The patch this nanobody covers on its target, a GST N-terminal domain-containing protein, is part helix and part loop. It mixes nonpolar side chains and exposed backbone with a few polar and charged groups.

Target sequence: MVKPVIYTTPTCQFCKMAKAFFQEKGVAYEEKDVVSDLQARQEMVDKSGQLGVPVITIGDNVIVGFDRHALEHLLEEK

Starting nanobody: QVQLVETGGGLVQAGGSLRLSCAASGNTSGLKLMGWFRQAPGKQRELVAAIINYDDLVYADSVKGRFTISRDNTKGSVYLQMNSLKPEDTAVYYCAADSDPWYVFGYAYWGRGTQVTVSS

Co-folded model of the target and the binder:
């Protein structure tokens, strides 16, 4: 399974929930802060077409916001 | 209580230019994002360009080098200079604003949109 990437800001509550979800599932993930990391910000915009966080990628799948059911389904495809 | 009104759309030949304007009225203090989105028929609305915290610019990769966003901080107006237009730029262009640039559930204020049509 490709490692999930979570695009975040330091104060984003739904981002904290998404990280907690992956920790609960025992899934290692990469976090990119779009406030301080301009390359990550551009990646997020190019992938999602918008600026809101979280944006979560698993392989070719892009999830805007924290959608637990969508993420659980994608993790099952492992 | 913010109202956004877009002007400057129209029909233009490929390679041409247009300048869009977004006039903001009402209580505009605290707006940390102002920007432009576009939606073509059958497509999702996508970011074109935005100004974050008054001076931090972001552009969609598809418009870099062709479009320039700017802001008149005195009037609170936002502009989009669109050069080297392509038929693929045909869309309704919307002005949007919010106090939180990173909010994922949509921005608080949107204009009605202005049509840009680029003919080949």
């Amino acid at each position: 399974m490709v490692k999930p990437v979570i695009y975040t800001t330091p104060t984003c509550q739904f981002c904290k929930m998404a990280k907690a979800f992956f920790q609960e599932k025992g899934v290692a993930y990469e976090e990119k802060d779009v406030v301080s990391d301009l390359q990550a910000r551009q990646e997020m915009v190019d992938k999602s077409g918008q600026l809101g966080v979280p944006v979560i990628t698993i392989g070719d799948n892009v999830i805007v916001g924290f959608d637990r059911h969508a993420l659980e389904h994608l993790l099952e495809e492992k | 209580q913010v109202q956004l009104v877009e002007t400057g759309g129209g029909l233009v030949q490929a390679g041409g230019s247009l300048r869009l304007s977004c006039a903001a009225s009402g209580n505009t203090s605290g707006l940390k994002l102002m920007g432009w989105f576009r939606q073509a028929p059958g497509k999702q609305r996508e970011l074109v360009a935005a100004i974050i915290n008054y001076d931090d610019l972001v552009y969609a990769d598809s418009v870099k080098g062709r479009f320039t966003i700017s802001r008149d901080n005195t009037k609170g107006s936002v502009y989009l200079q669109m050069n080297s237009l392509k038929p693929e730029d045909t869309a309704v262009y919307y002005c949007a604003a919010d106090s939180d640039p990173w909010y994922v559930f949509g921005y608080a204020y949107w204009g009605r949109g202005t049509q840009v049509t680029v003919s080949s």

Nothing here has been measured: every structure and every change in binding is a computer prediction. Residues are numbered sequentially along each chain, not by an antibody scheme. Each variant makes its replacements in the nanobody and is compared with the current lead, initially the starting design.

## Variant 1: positions 52 and 59

In CDR2, Ile52 packs against the target's Leu51, and Tyr59 makes a backbone hydrogen bond with its Gln42. Is predicted binding tighter or looser after Ile52→Tyr and Tyr59→Thr?

Result: Much looser. No reliable binding pose emerges, so there are no new contacts to read. Tyrosine may crowd position 52, but either replacement could be responsible.

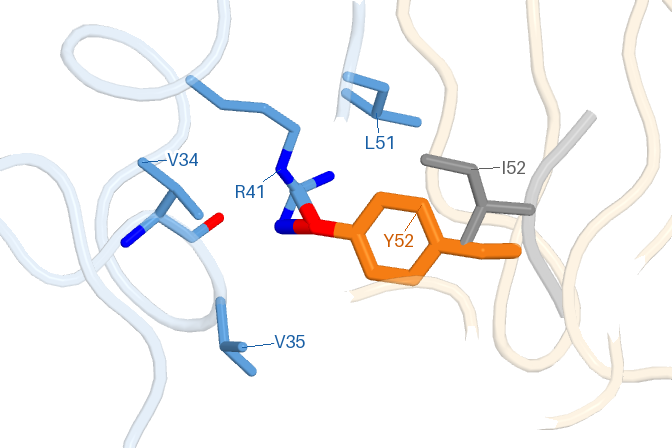
Ile52→Tyr near target Val34, Val35, Arg41 and Leu51, with the old side chain gray, the new one orange and the target blue. Each close-up shows one of several predicted models, with close polar atoms joined by dashes; the text follows the consensus of the predictions, so the two can differ.

## Variant 2: positions 102 and 105

In CDR3, Trp102 nestles among the target's Thr9, Val34, Val35, Arg41 and Leu51, and hydrogen-bonds backbone to backbone with Val53. Phe105 rests on target Phe14. Are Trp102→Met and Phe105→Thr tolerated without loss of predicted affinity?

Result: No, affinity is lost. Met102 only grazes target Thr9 and Thr11, Thr105 lies against Gly52, and the binder's Val104 loses some packing. Removing both rings probably leaves this surface poorly filled.

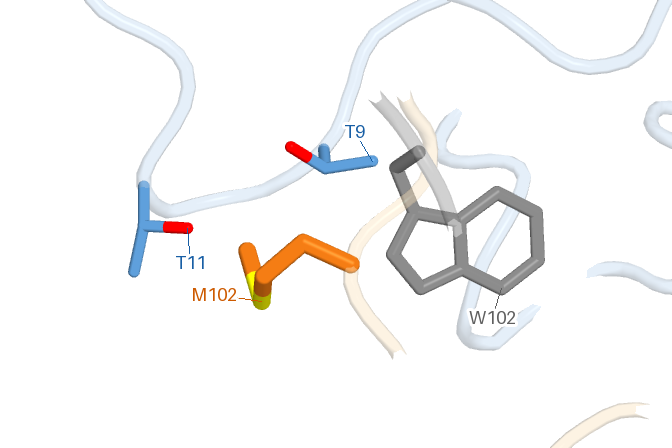
Trp102→Met near target Thr9 and Thr11, with the old binder laid onto the new pose.

## Variant 3: positions 58 and 107

Val58 in CDR2 brushes target Val45 and Leu51, while Tyr107 in CDR3 brushes Leu51 and Gly52. Would Val58→Pro with Tyr107→Asp tighten or loosen the modelled grip?

Result: Loosen it greatly, leaving no dependable pose. Proline might distort the backbone, or aspartate might be unwelcome beside the target's leucine.

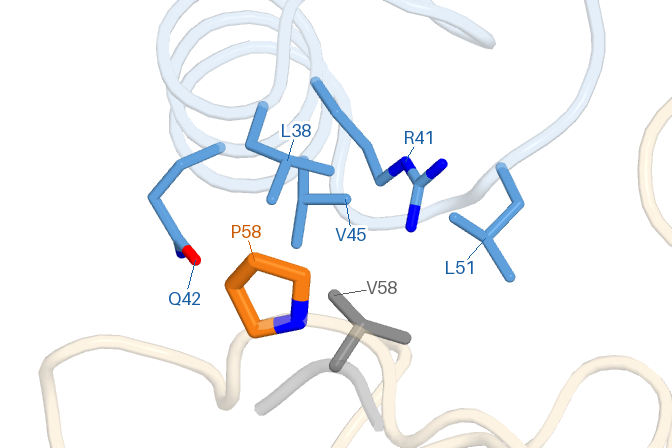
Val58→Pro near target Arg41, Gln42, Val45 and Leu51, with the variant laid onto the earlier pose.

## Variant 4: position 33

Leu33 in CDR1 only just reaches the target's Leu51. Is the Leu33→Phe variant predicted to bind more tightly or more loosely than the current lead?

Result: More tightly, and it becomes the current lead. Phe33 packs against Leu51, while the binder's Ile52 eases away from it. The larger ring likely covers this nonpolar side chain better.

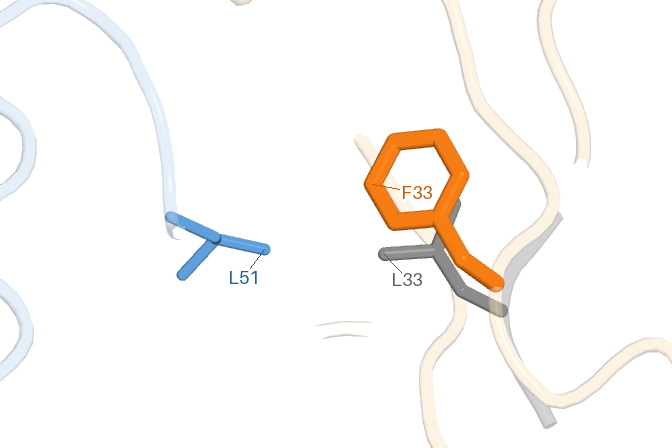
Leu33→Phe beside target Leu51.

## Variant 5: positions 103 and 105

Tyr103 in CDR3 skims target Gly52, and Phe105 sits on Phe14. Do Tyr103→Gly and Phe105→Trp improve the computed affinity?

Result: No, it holds about steady, and the lead stays. Gly103 still skims Gly52, while Trp105 touches Phe14 only lightly. The tyrosine ring seems dispensable, though the two effects could be cancelling.

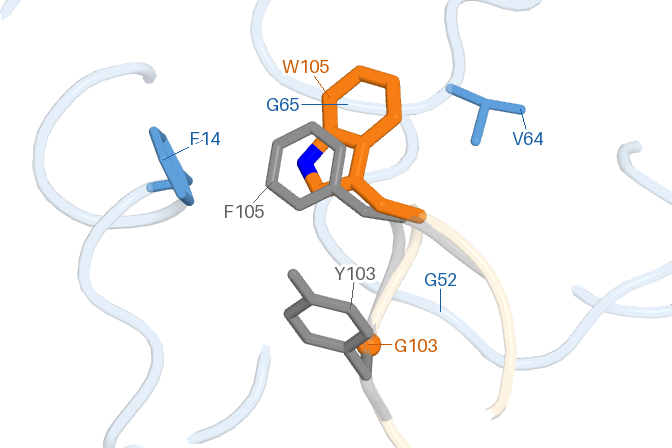
Phe105→Trp and Tyr103→Gly near target Phe14, Gly52, Val64 and Gly65.

## Variant 6: positions 101 and 102

Pro101 in CDR3 lightly touches target Leu51 and Gly52, next to Trp102 in its pocket. With Pro101→Val and Trp102→Met, is predicted binding increased, decreased or unchanged?

Result: Decreased. The pose shifts, and neither new residue keeps a steady contact. The binder's Tyr103 moves onto target Thr9, Val34 and Arg41, apparently an incomplete substitute for the tryptophan, while Val104 loses packing.

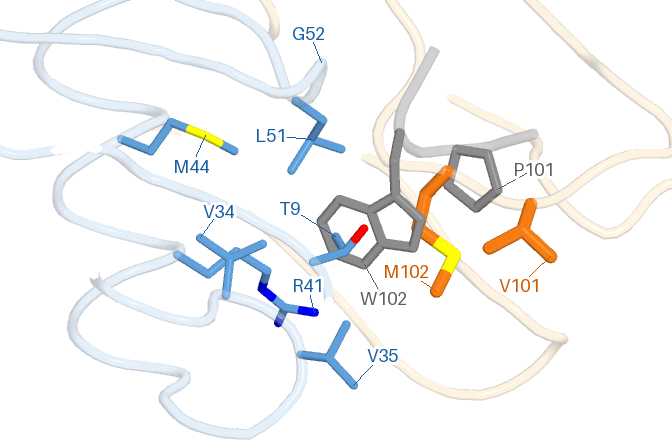
Trp102→Met and Pro101→Val near target Thr9, Val34, Val35, Arg41 and Leu51.

## Variant 7: position 101

Pro101, with its faint contact to target Leu51 and Gly52, now changes alone. Tighter or looser predicted binding after Pro101→Leu?

Result: Looser. Leu101 finds no lasting contact. With so little contact to lose, the likelier explanation is that proline's rigid ring helps shape CDR3.

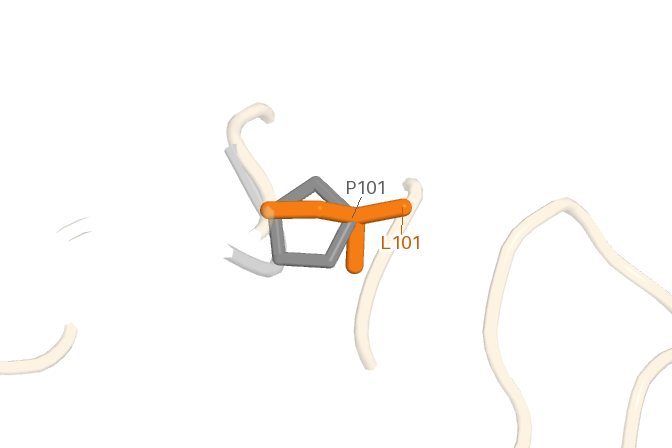
Pro101→Leu, with no target residue close enough to be drawn.

## Variant 8: position 102

Trp102 fills the pocket lined by target Thr9, Val34, Val35, Arg41 and Leu51. Is Trp102→Phe tolerated without loss of modelled affinity?

Result: Yes, with affinity about unchanged, so the lead stays. Phe102 keeps the backbone bond to target Val53 and all the packing except that on Arg41. One nonpolar aromatic ring appears to be enough.

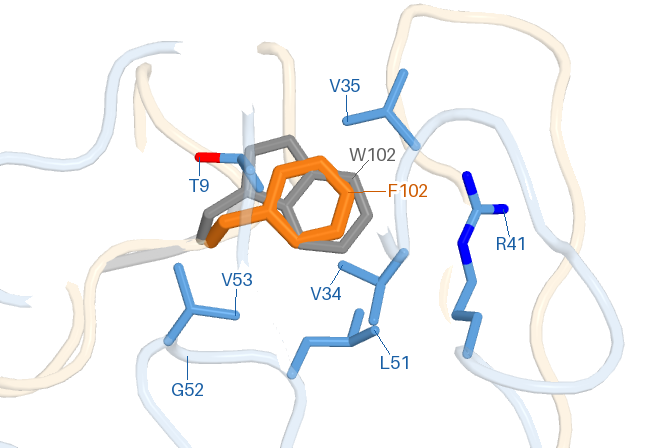
Trp102→Phe among target Thr9, Val34, Val35, Arg41, Leu51 and Val53.

## Variant 9: positions 33 and 56

Phe33 covers target Leu51, and Asp56 in CDR2 forms a salt bridge with target Arg41. Would Phe33→Leu with Asp56→Ser tighten or loosen the predicted grip?

Result: Loosen it a great deal. Leu33 hardly reaches Leu51, and Ser56 offers Arg41 only a neutral hydrogen bond. Undoing the earlier gain should cost something, and the lost charge pair probably adds to it, though Asp56 is not tested alone.

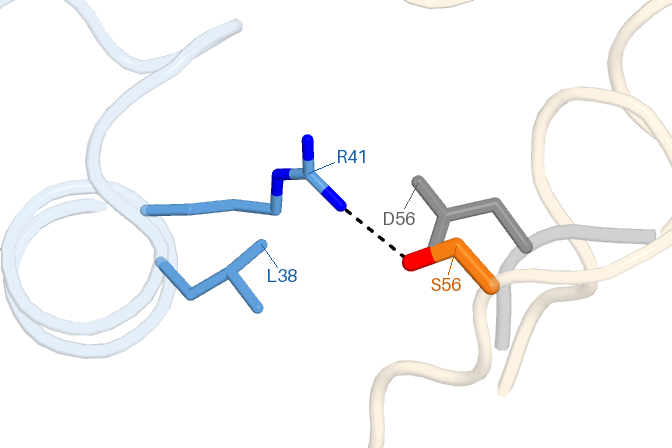
Asp56→Ser near target Leu38 and Arg41.

## Variant 10: positions 102 and 105

Trp102 occupies its pocket by target Val34 and Val35, and Phe105 leans on Phe14. With Trp102→Ile and Phe105→Tyr, is binding expected to be tighter or looser than the current lead's?

Result: Far looser. Tyr105 stays on Phe14. Ile102 packs against target Thr9, Val34, Gly52 and Val53, but misses Val35, Arg41, Leu51 and the backbone bond. A branched side chain may be the wrong shape here, although the tyrosine could share the blame.

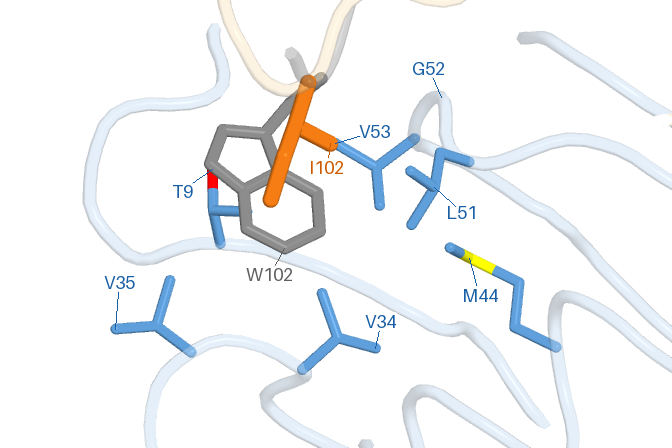
Trp102→Ile near target Thr9, Val34, Val35, Leu51, Gly52 and Val53.

## Variant 11: positions 102 and 105

The same two rings, one in the pocket and one on target Phe14, change again. Do Trp102→Ser and Phe105→Ile improve predicted affinity?

Result: No, affinity drops. Ser102 makes no steady contact, and Ile105 moves to target Gly52, Val53 and Val64. The binder's Tyr103 reaches Thr9 and Val34, while its Phe33 and Val104 lose packing. The loop seems to rearrange around a pocket that serine cannot fill.

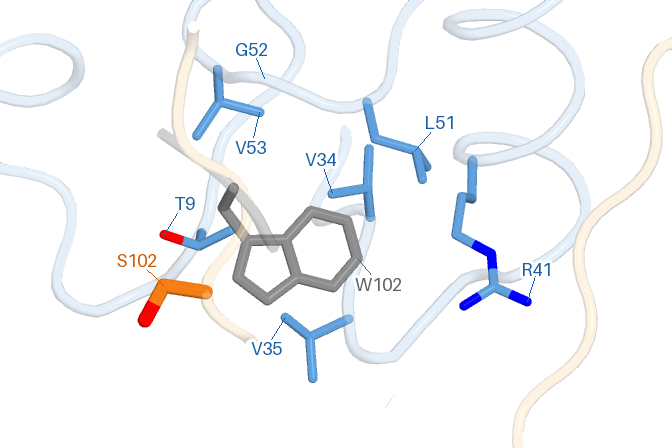
Trp102→Ser near target Thr9, Val34, Val35, Arg41 and Leu51.

## Variant 12: positions 52 and 107

In the current lead, Ile52 grazes target Arg41 and Leu51, and Tyr107 grazes Leu51. Do Ile52→Ala and Tyr107→Glu leave computed binding increased, decreased or unchanged?

Result: Sharply decreased, with no trustworthy pose. Such light contacts do not explain the loss. Either residue may support the binder's loops, or an acid may suit the Leu51 region badly.

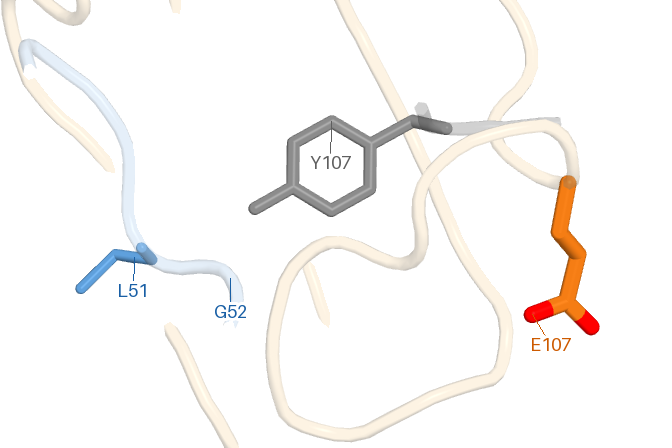
Tyr107→Glu near target Leu51 and Gly52, with the variant laid onto the earlier pose.

## Variant 13: position 104

Val104 in CDR3 lies against target Gly52, Val53, Val64 and Gly65. Is modelled binding tighter or looser after Val104→Ser?

Result: Neither, really, and the lead stays. Ser104 keeps Gly52 and Val53, gives up the other packing, and hydrogen-bonds to the Val53 backbone. The new bond plausibly offsets the lost nonpolar contact.

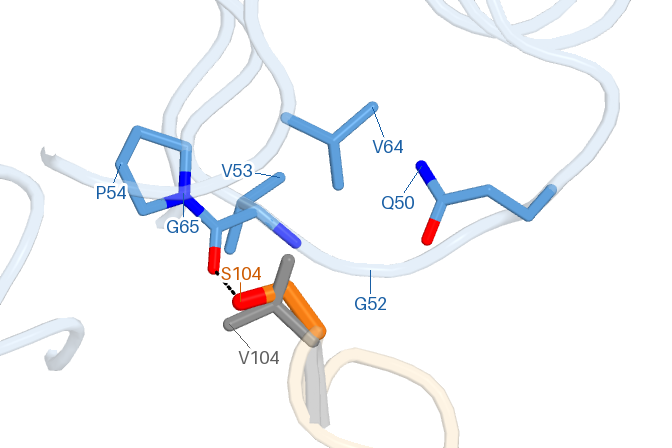
Val104→Ser near target Gly52, Val53, Val64 and Gly65.

## Variant 14: position 102

Trp102 spans the pocket from target Thr9 and the two valines to Arg41 and Leu51. Is Trp102→His tolerated without loss of predicted affinity?

Result: No, affinity falls. His102 keeps Thr9, Leu51 and the backbone bond to Val53, and adds a hydrogen bond to the Leu51 backbone. However, it no longer packs on Val34, Val35 or Arg41. Since phenylalanine holds both valines, this ring is probably too small and polar.

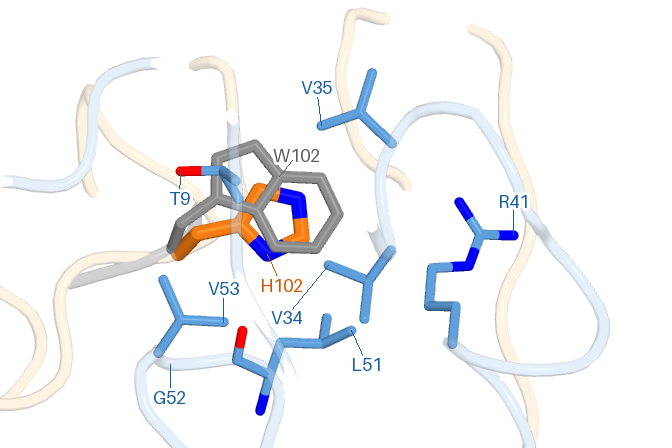
Trp102→His among target Thr9, Val34, Val35, Arg41, Leu51 and Val53.

## Variant 15: positions 55 and 103

Asp55 in CDR2 has no consistent contact with the target, and Tyr103 only skims target Gly52. Would Asp55→Arg with Tyr103→Ser tighten or loosen the computed grip?

Result: Tighten it, and both replacements enter the current lead. Arg55 also makes no steady contact, and Ser103 skims Gly52 as before. The contacts explain neither the gain nor which replacement provides it.

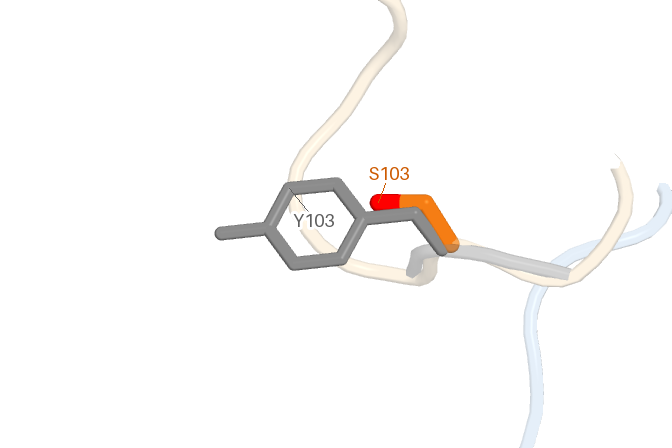
Tyr103→Ser, with no target residue close enough to be drawn.

## Variant 16: positions 102 and 104

Trp102 still sits in its pocket, and Val104 lies along target Gly52, Val53, Val64 and Gly65. Is a variant with Trp102→Phe and Val104→Ser predicted to bind more tightly or more loosely than the current lead?

Result: More tightly, making it the new lead. Phe102 keeps all the tryptophan's partners, including Arg41, which the binder's Ile52 now also packs against. Ser104 hydrogen-bonds to the target's Val53 backbone and touches Phe14. Each replacement was neutral alone in an earlier lead, so the gain may need the pair, or the changes at 55 and 103.

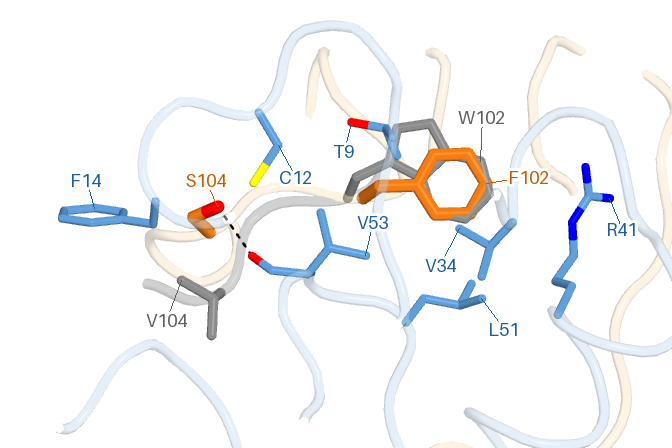
Trp102→Phe and Val104→Ser near target Thr9, Phe14, Val34, Arg41, Leu51 and Val53.

## Variant 17: positions 33 and 103

Phe33 presses on target Leu51, while Ser103 brushes Gly52 and Val53. Do Phe33→Leu and Ser103→Pro improve the modelled affinity?

Result: No, it drops. Leu33 still packs on Leu51, and the binder's Tyr107 gains a hydrogen bond to that residue's backbone. Pro103 takes over the backbone bond to target Val53 from Phe102, and Ser104 leaves Phe14. The loop may have slipped, though losing Phe33 could itself account for the decline.

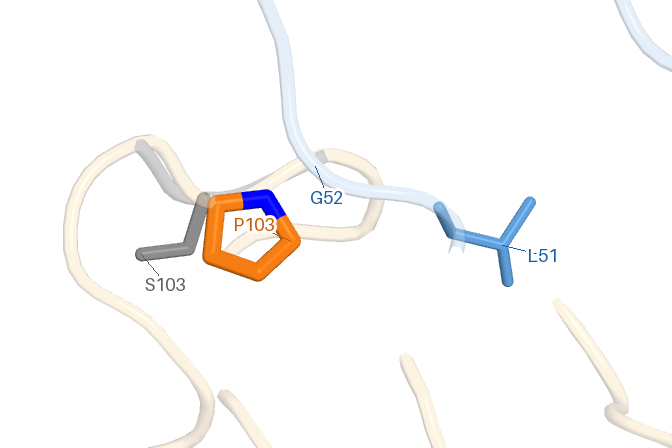
Ser103→Pro near target Leu51 and Gly52.

## Variant 18: position 52

Ile52 now packs against target Arg41. With Ile52→Gln, is predicted binding increased, decreased or unchanged?

Result: Greatly decreased, and no convincing pose remains. This change stands alone, and tyrosine and alanine here also appeared in variants that lost their pose. The position probably needs a medium-sized nonpolar side chain, perhaps partly to support the binder's own loops.

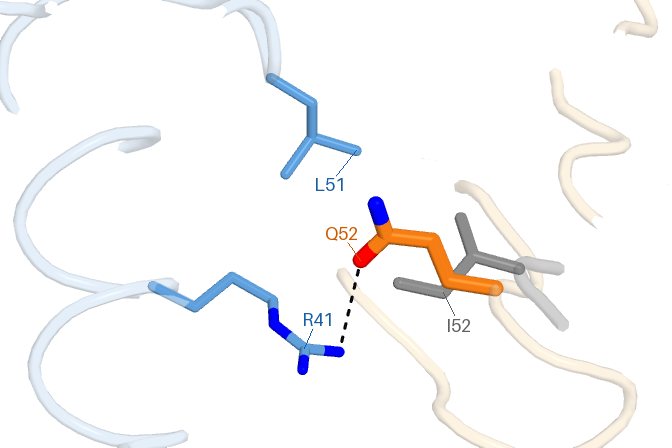
Ile52→Gln near target Arg41 and Leu51.

## Variant 19: position 104

Ser104 touches target Phe14 and hydrogen-bonds to the Val53 backbone. Tighter or looser predicted binding after Ser104→Gly?

Result: Looser. Gly104 only grazes target Gln50 and Gly52, and the binder's Phe102 loses its packing on Arg41. Glycine offers neither valine's bulk nor serine's hydroxyl, and may make the loop too flexible.

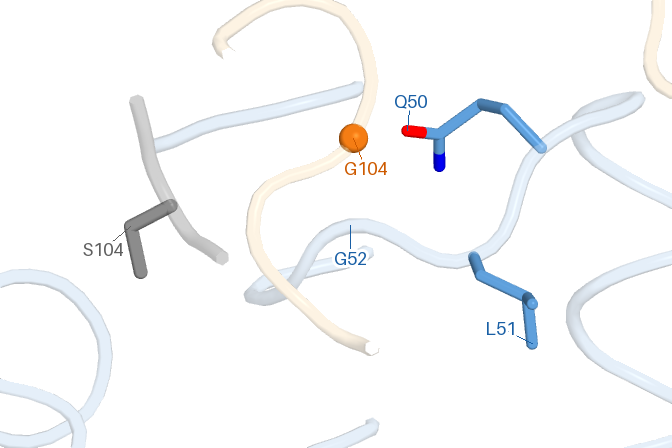
Ser104→Gly near target Gln50, Leu51 and Gly52, with the old binder laid onto the new pose.

## What this target wants

The best design is variant 16, carrying Leu33→Phe, Asp55→Arg, Trp102→Phe, Tyr103→Ser and Val104→Ser. It is predicted to bind far better than the starting nanobody, with a confidently modelled interface.

Final nanobody: QVQLVETGGGLVQAGGSLRLSCAASGNTSGLKFMGWFRQAPGKQRELVAAIINYRDLVYADSVKGRFTISRDNTKGSVYLQMNSLKPEDTAVYYCAADSDPFSSFGYAYWGRGTQVTVSS

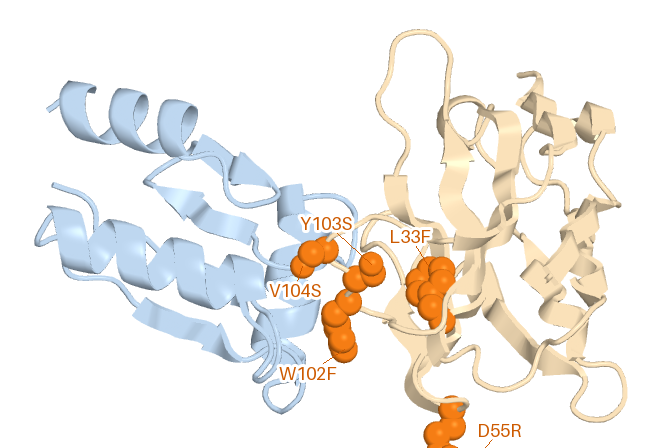
The final complex, with the target pale blue, the binder pale orange and side chains that differ from the start as orange spheres.

The predictions favor a large nonpolar aromatic at binder position 102, filling the pocket of target Thr9, Val34, Val35, Arg41 and Leu51 while its backbone pairs with Val53. Position 104 does well with valine's packing or, alongside Phe102, better with serine's hydrogen bond. Phe33 is preferred over leucine for covering target Leu51, and position 103 can be small.

They also favor keeping Ile52 and Pro101 and, on less direct evidence, Asp56 opposite target Arg41 and an aromatic at 105 by Phe14. Binder Leu47, against target Val45 and Leu51, and Tyr59 and Lys64, hydrogen-bonded to Gln42, complete the interface, though none is tested alone.

The changes to avoid, by these predictions, are polar or nonaromatic residues at 102, glycine at 104, leucine at 101 and glutamine at 52. Acids at 107 and prolines at 58 or 103 are suspect too, but appear only in paired replacements.